Variants of a minibinder against an actinomycete polyketide cyclase/dehydrase

The starting design is a 63-residue minibinder that lays its second helix across helices and loops of its target, a polyketide cyclase/dehydrase from Actinomycetes. All structures and binding effects described here are computed predictions, not experimental measurements.

Target sequence: MYHMVQIVDVTVHSPADPARVYRLAADSATWPDWSPVLRYEREKAGDAHGVGEVRVFHNRGRRNPTREEVVELTPNRRVGYVLLSGLAIRGYRASIDLAPDSGGTRIRWHSSFEPKVRGTGWLYRWVLQLVITQYSKGLAARAAH

Starting design: MNNGTLPQLEAILAFFQRRGREYGLPHFREMAELLYMWVWSARREERARRRRAGIRRGGILAR

Predicted complex (target, then binder):
């Protein structure tokens, strides 16, 4: 009844191939180069392939950092992560899906979550749509260098 | 952008920043912080676009 799952689903295009886009998206240390992330810290290392990494992102203008865990890495195709803390939402799971598209890459950055505070879900969805769009555009542009 | 130009979005940011300061409400502060990340990114993209346009016009603007 009160639990309204919110969806953010953004698609952009990059002229870079999927492998170049993947190398940026999958490497948390690069996010300050193409997103509003100011500083990256590794709280926990992932396995040999990078799954299980817990990353702390200090974002521009944010007082509280976000803690995220990388939960899925499929080379050249997907980076999946969950939010552990840092926003007043719960159950946040995101995926960055990559597919070849017209000589480049279609980047689909999508996520789902529920608000912690009743009635705020639509507001978080609206704001996160804006933020994820900028992340997606930043990734697309950086990969094309 | 879907919701209009960068100046319109900067006005929305200012609104949430003011309300967060005036009322001290954490939810307005978190919203303002998220909008700032978006505006910062949009400003960066606008600067990059202007640099490319200057180069495309033969670089006369800076050369």
């Amino acid at each position: 009844m009160y639990h309204m799952v919110q969806i953010v689903d953004v698609t952009v295009h990059s002229p870079a191939d999927p492998a170049r886009v993947y190398r940026l998206a999958a490497d948390s240390a690069t996010w300050p180069d193409w997103s509003p992330v100011l500083r990256y810290e590794r709280e926990k290392a992932g396995d040999a392939h990078g799954v299980g990494e817990v990353r702390v992102f200090h974002n521009r203008g944010r007082r509280n950092p976000t803690r995220e865990e990388v939960v899925e890495l499929t080379p050249n195709r997907r980076v999946g992560y969950v939010l552990l803390s840092g926003l007043a939402i719960r159950g946040y799971r995101a995926s960055i899906d990559l597919a070849p598209d017209s000589g480049g890459t279609r980047i689909r950055w999508h996520s789902s979550f529920e608000p912690k505070v009743r009635g705020t879900g639509w507001l978080y969805r609206w704001v996160l749509q804006l933020v994820i769009t900028q992340y997606s555009k930043g990734l697309a542009a950086r990969a094309a260098h | 952008m879907n919701n209009g130009t960068l100046p319109q979005l900067e006005a929305i940011l200012a609104f949430f920043q003011r309300r967060g300061r005036e009322y001290g409400l954490p939810h307005f502060r978190e919203m303002a912080e998220l909008l700032y990340m978006w505006v910062w990114s949009a400003r960066r993209e606008e600067r990059a676009r202007r640099r490319r346009a200057g180069i495309r016009r033969g670089g006369i603007l800076a050369r």

On that helix, binder M31, L34, L35 and W38 cover a largely hydrophobic target surface that includes L87, L123, Y124, W126, V127 and L130. Binder E30 and E33 form salt bridges with target R62, while binder Y36, M37 and W40 lie around target P36 and the stretch from N59 to R62. From the binder's first helix, I12 reaches target W126. Each trial is compared with the reference, the best design up to that point.

Trial 1 makes the change L35E, and predicted affinity falls. The leucine rests against target W126 and V127, whereas the variant cannot be placed reliably. A carboxylate is probably a poor partner for these nonpolar side chains.

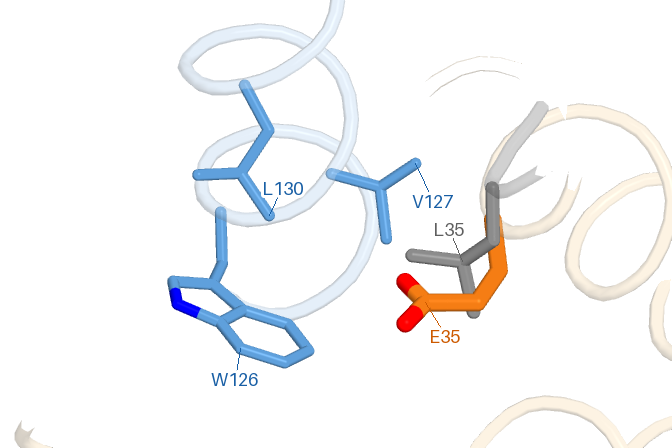
L35E, with the old side chain in gray, the new one in orange and target W126, V127 and L130 in blue. The close-ups each come from a single predicted structure, whose polar contacts are dashed; a bond that most other predictions lack is treated as absent in the text.

With M31I in trial 2, the modelled interaction gets stronger, and the variant becomes the reference. Both side chains contact target L123, Y124 and V127, so the contacts alone do not explain the gain. The less flexible isoleucine may give up less freedom on binding.

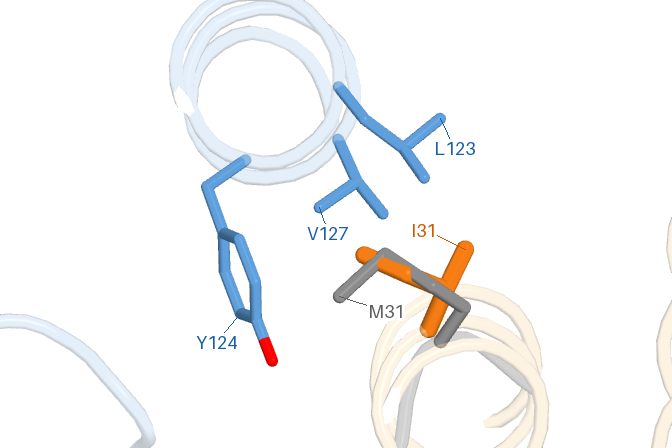
M31I beside target L123, Y124 and V127.

Trial 3, L34V/R44T, lowers predicted affinity. Binder L34 sits against target L87, Y124 and V127, while binder R44, farther along the helix, only grazes target D33 and S35. The variant's placement is uncertain. Valine may be too short to fill the leucine's space, but the two changes cannot be judged separately.

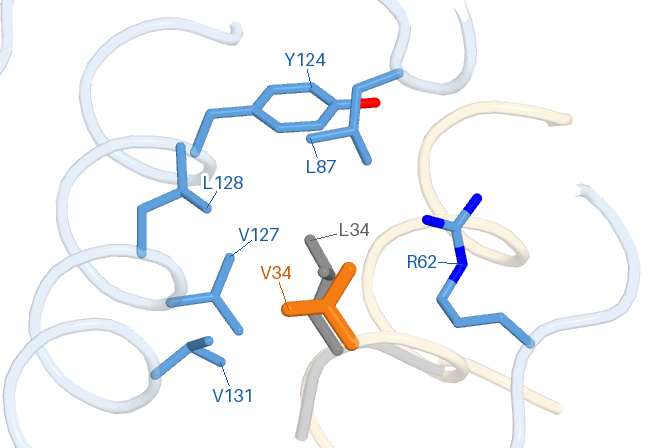
L34V among target L87, Y124, V127 and L128.

In trial 4, R29Y/E33Y makes the modelled interaction much weaker. Binder R29 lies near the like charge of target R63, and binder E33 pairs with target R62 and hydrogen bonds to the R63 backbone. No dependable pose emerges with the tyrosines, and any relief of repulsion appears to be outweighed.

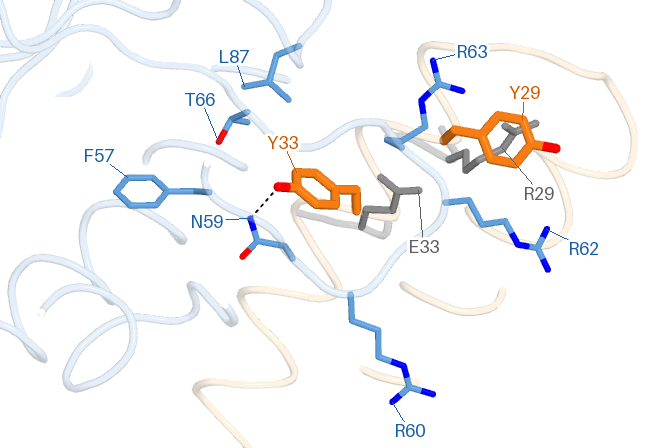
R29Y/E33Y near target N59, R60, R62 and R63.

Trial 5 brings I12M/F16L to the first helix and leaves predicted affinity about the same. Methionine meets target W126 more fully than isoleucine does, but leucine lacks the phenylalanine's contact with target L123, and binder L35 loses touch with target V127. Gain and losses may cancel, and neither change is kept.

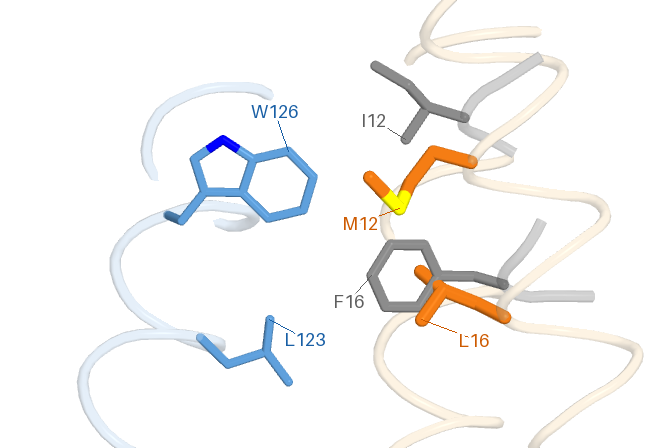
I12M/F16L with target L123 and W126.

L34K, in trial 6, sharply lowers predicted affinity. Lysine replaces the leucine lodged against target L87, Y124 and V127, and the variant has no well-defined binding mode. The likely cost is burying a positive charge in a hydrophobic site near target R62.

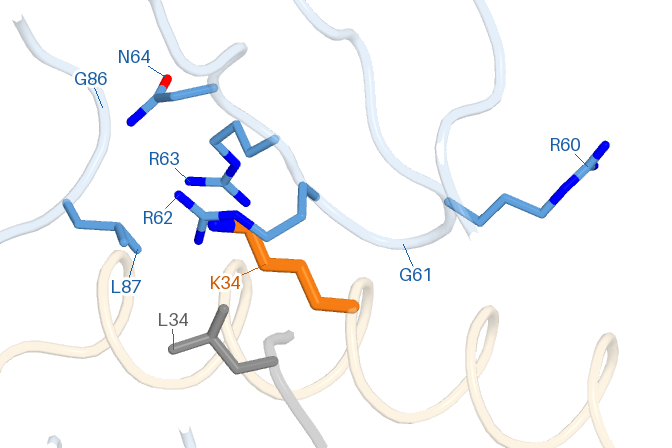
L34K laid onto the reference pose, near target R62, R63 and L87.

Trial 7 combines I31L/M37F, and the modelled interaction gets weaker. In the reference, binder I31 contacts target L123, Y124 and V127, and binder M37 fits among target P36, N59, R62 and Y135. The new contacts cannot be assigned reliably. Both replacements are hydrophobic, which suggests that shape matters at one or both sites.

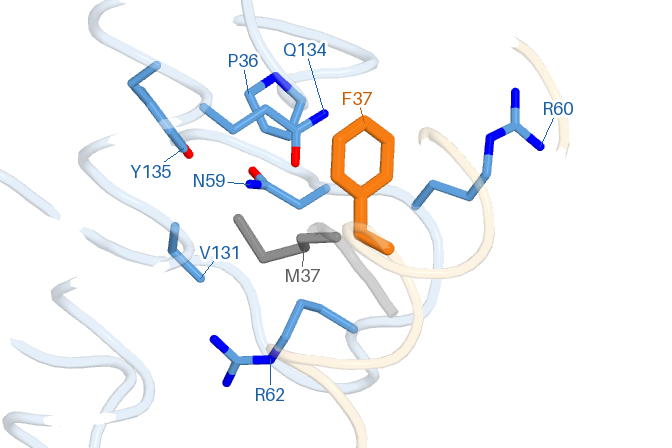
M37F among target P36, N59, R62 and Y135.

For F16Q/L34Q in trial 8, predicted affinity falls steeply. Polar amides replace the ring that touches target L123 and the leucine that touches target L87, Y124 and V127, leaving no trustworthy pose. The result fits a need for leucine at binder position 34, though F16Q may contribute.

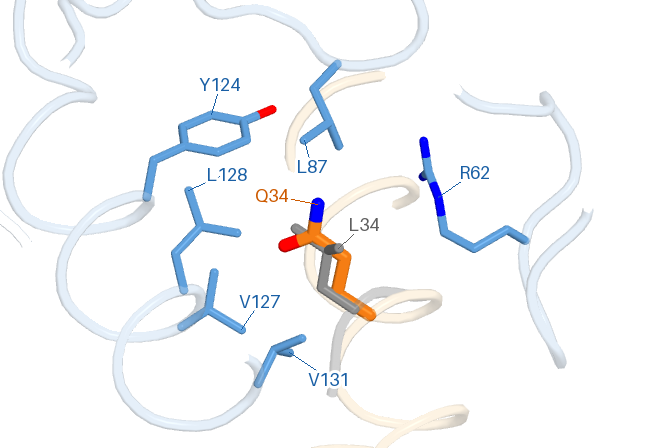
L34Q superimposed on the reference pose, with target L87, Y124 and V127.

Trial 9 tests E33Y alone, and the modelled interaction gets much weaker. Tyrosine cannot form the glutamate's salt bridge with target R62, and how the variant sits is unresolved. In this reference E33Y is thus sufficient for a large loss, and it could account for trial 4.

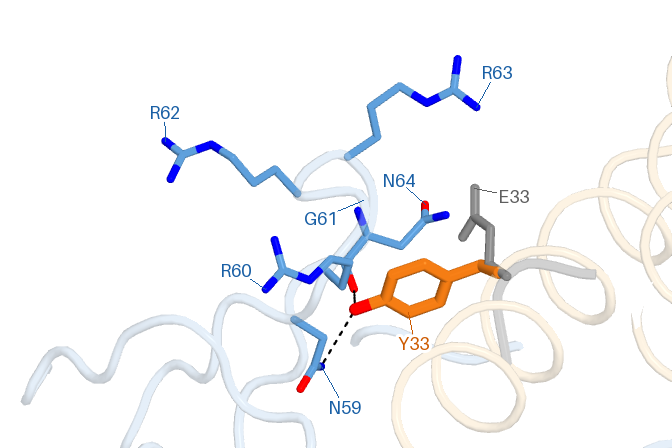
E33Y beside target residues N59 to N64.

Predicted affinity holds roughly steady with R29K in trial 10, and the change is not kept. Arginine presses against target R63 despite their like charges, whereas lysine only brushes it. This encounter seems to matter little.

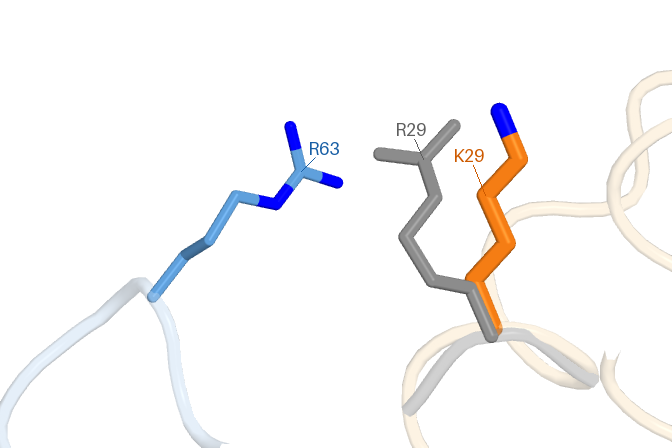
R29K next to target R63.

Trial 11 introduces G4Y/H27L, and predicted affinity rises greatly, making this the new reference. Binder G4, in a loop, has no consistent partner, but tyrosine there lies against target W126 and hydrogen bonds to it. On the second helix, binder H27 touches target T120, while leucine also reaches target L123 and Y124. Wider coverage of this hydrophobic target helix probably helps, although neither change can be credited alone.

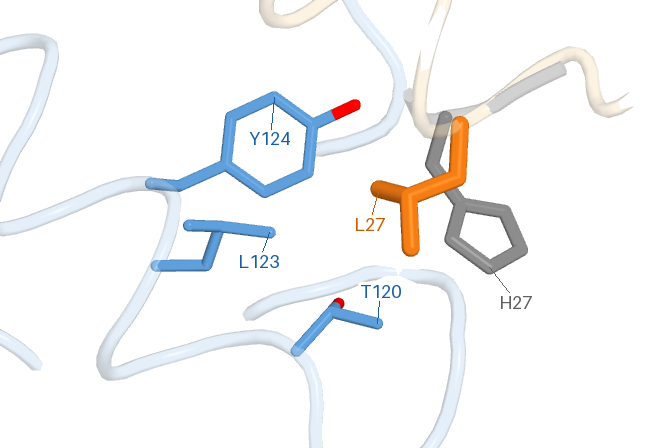
H27L with target T120, L123 and Y124.

In trial 12, W38V makes the modelled interaction much stronger and is carried forward. Valine retains the tryptophan's contacts with target L130 and Q134 and adds V131. Elsewhere, binder F16 and I31 gain contact with target W126 and V127, respectively, and binder R44 hydrogen bonds to the backbone of target D33. The smaller side chain may let the whole helix seat more closely.

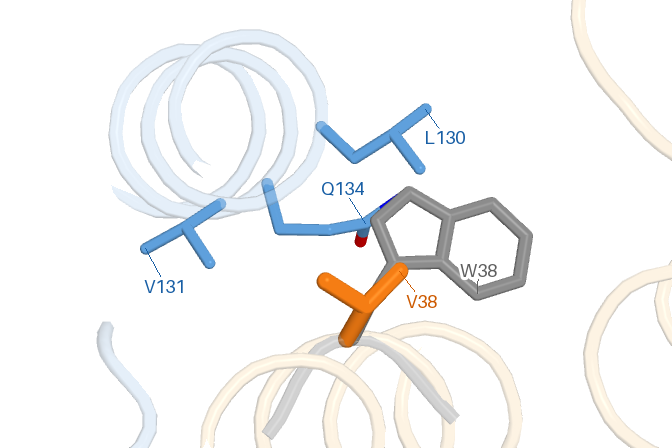
W38V facing target L130, V131 and Q134.

Trial 13, A42V, leaves the modelled interaction essentially unchanged and is not retained. Both side chains merely skim target Q134, suggesting a peripheral position on the second helix. A salt bridge that binder E33 makes with target R63 in the current reference disappears without evident cost.

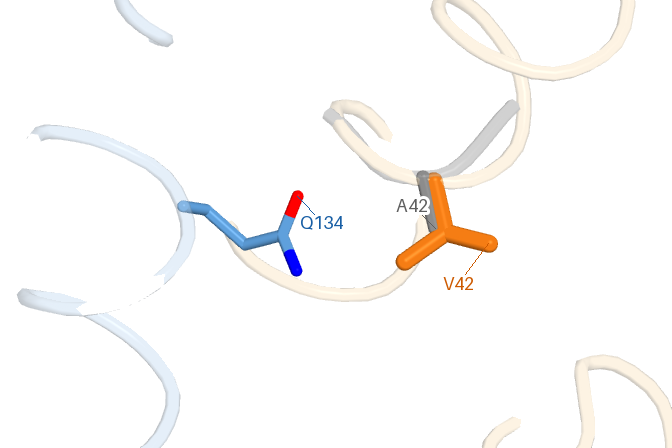
A42V near target Q134.

With E33W in trial 14, predicted affinity stays about level, and the reference stands. The salt bridges to target R62 and R63 are lost, but tryptophan lies against target N59, G61, R62 and L87 and hydrogen bonds to the R60 backbone. Binder L34 gains target V131, binder R29 no longer crowds target R63, and binder M37 loses target R62 and Y135. New packing may offset the lost charge pairing, so this reference does not appear to require an acid here.

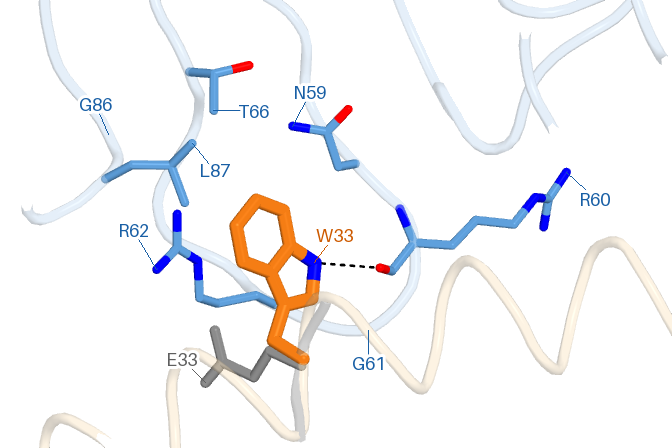
E33W among target N59, R60, G61, R62 and L87.

Trial 15 applies I31Q/M37I, and the modelled interaction weakens. Glutamine hydrogen bonds to target Y124 but gives up V127, and isoleucine at binder position 37 fails to reach target Y135. Binder E33 also loses its hold on target G61 and R63. As in trial 7, poorer fit at either position could be responsible.

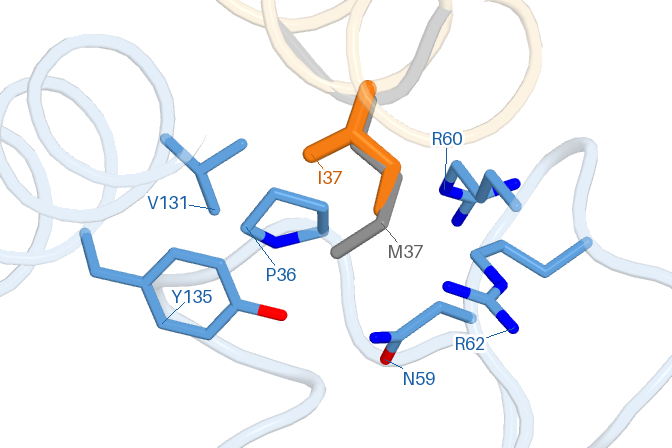
M37I with target P36, N59, R62 and Y135.

In trial 16, E30L/E33Y lowers predicted affinity. Binder E30 pairs with target R62 and hydrogen bonds to target Y124 and the A88 backbone, whereas leucine makes only glancing contact with the latter two. Tyrosine trades the salt bridges of binder E33 for hydrogen bonds to target N59 and the N64 backbone. Binder L34 gains target V131, and binder M37 loses target R62. Removing both acids beside the target arginines is a plausible cause, but the share due to E30L is unknown.

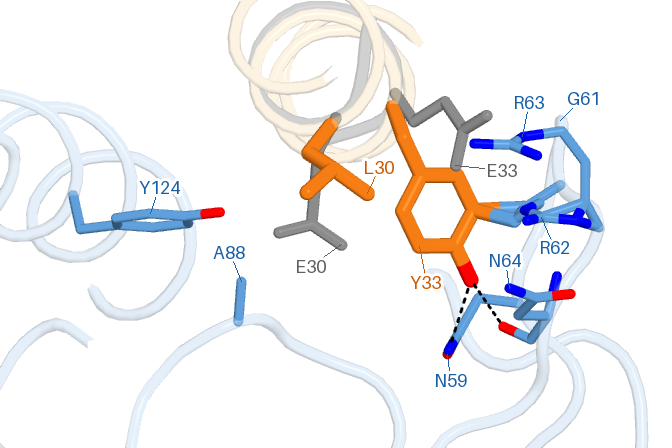
E30L/E33Y near target N59, R62, R63, A88 and Y124.

The best design overall is that of trial 12, which carries G4Y/H27L/M31I/W38V. Its interface is modelled with confidence, and its predicted affinity is far above that of the start.

Final design: MNNYTLPQLEAILAFFQRRGREYGLPLFREIAELLYMVVWSARREERARRRRAGIRRGGILAR

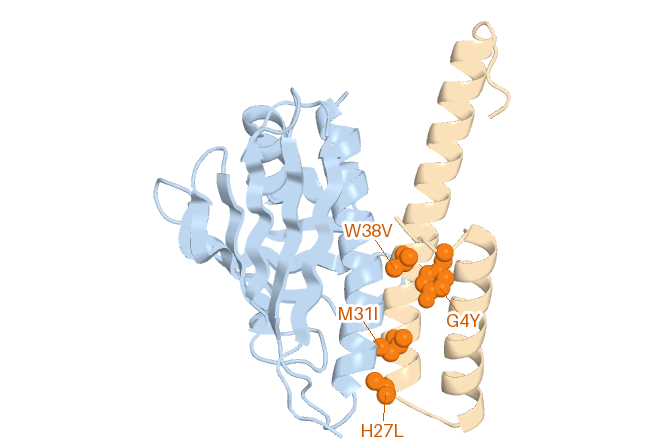
The final complex, with the target in pale blue, the binder in pale orange and the side chains that differ from the start as orange spheres.

For this target, the predictions favor closely fitting hydrophobic side chains along the target helix from T120 to Q134: isoleucine at binder position 31, leucine at 34 and 35, and compact valine rather than tryptophan at 38. Binder Y4 and L27, favored as a pair, extend that coverage. Beside the target's arginine-rich loop, the predictions support keeping binder E30 and M37, though neither is changed in isolation. Binder position 33 accepts glutamate or, in the final design, tryptophan, while the modest replacements at 29 and 42 make little difference. The predictions disfavor lysine at 34, glutamate at 35 and tyrosine at 33, and more tentatively a shorter or neutral polar side chain at 34.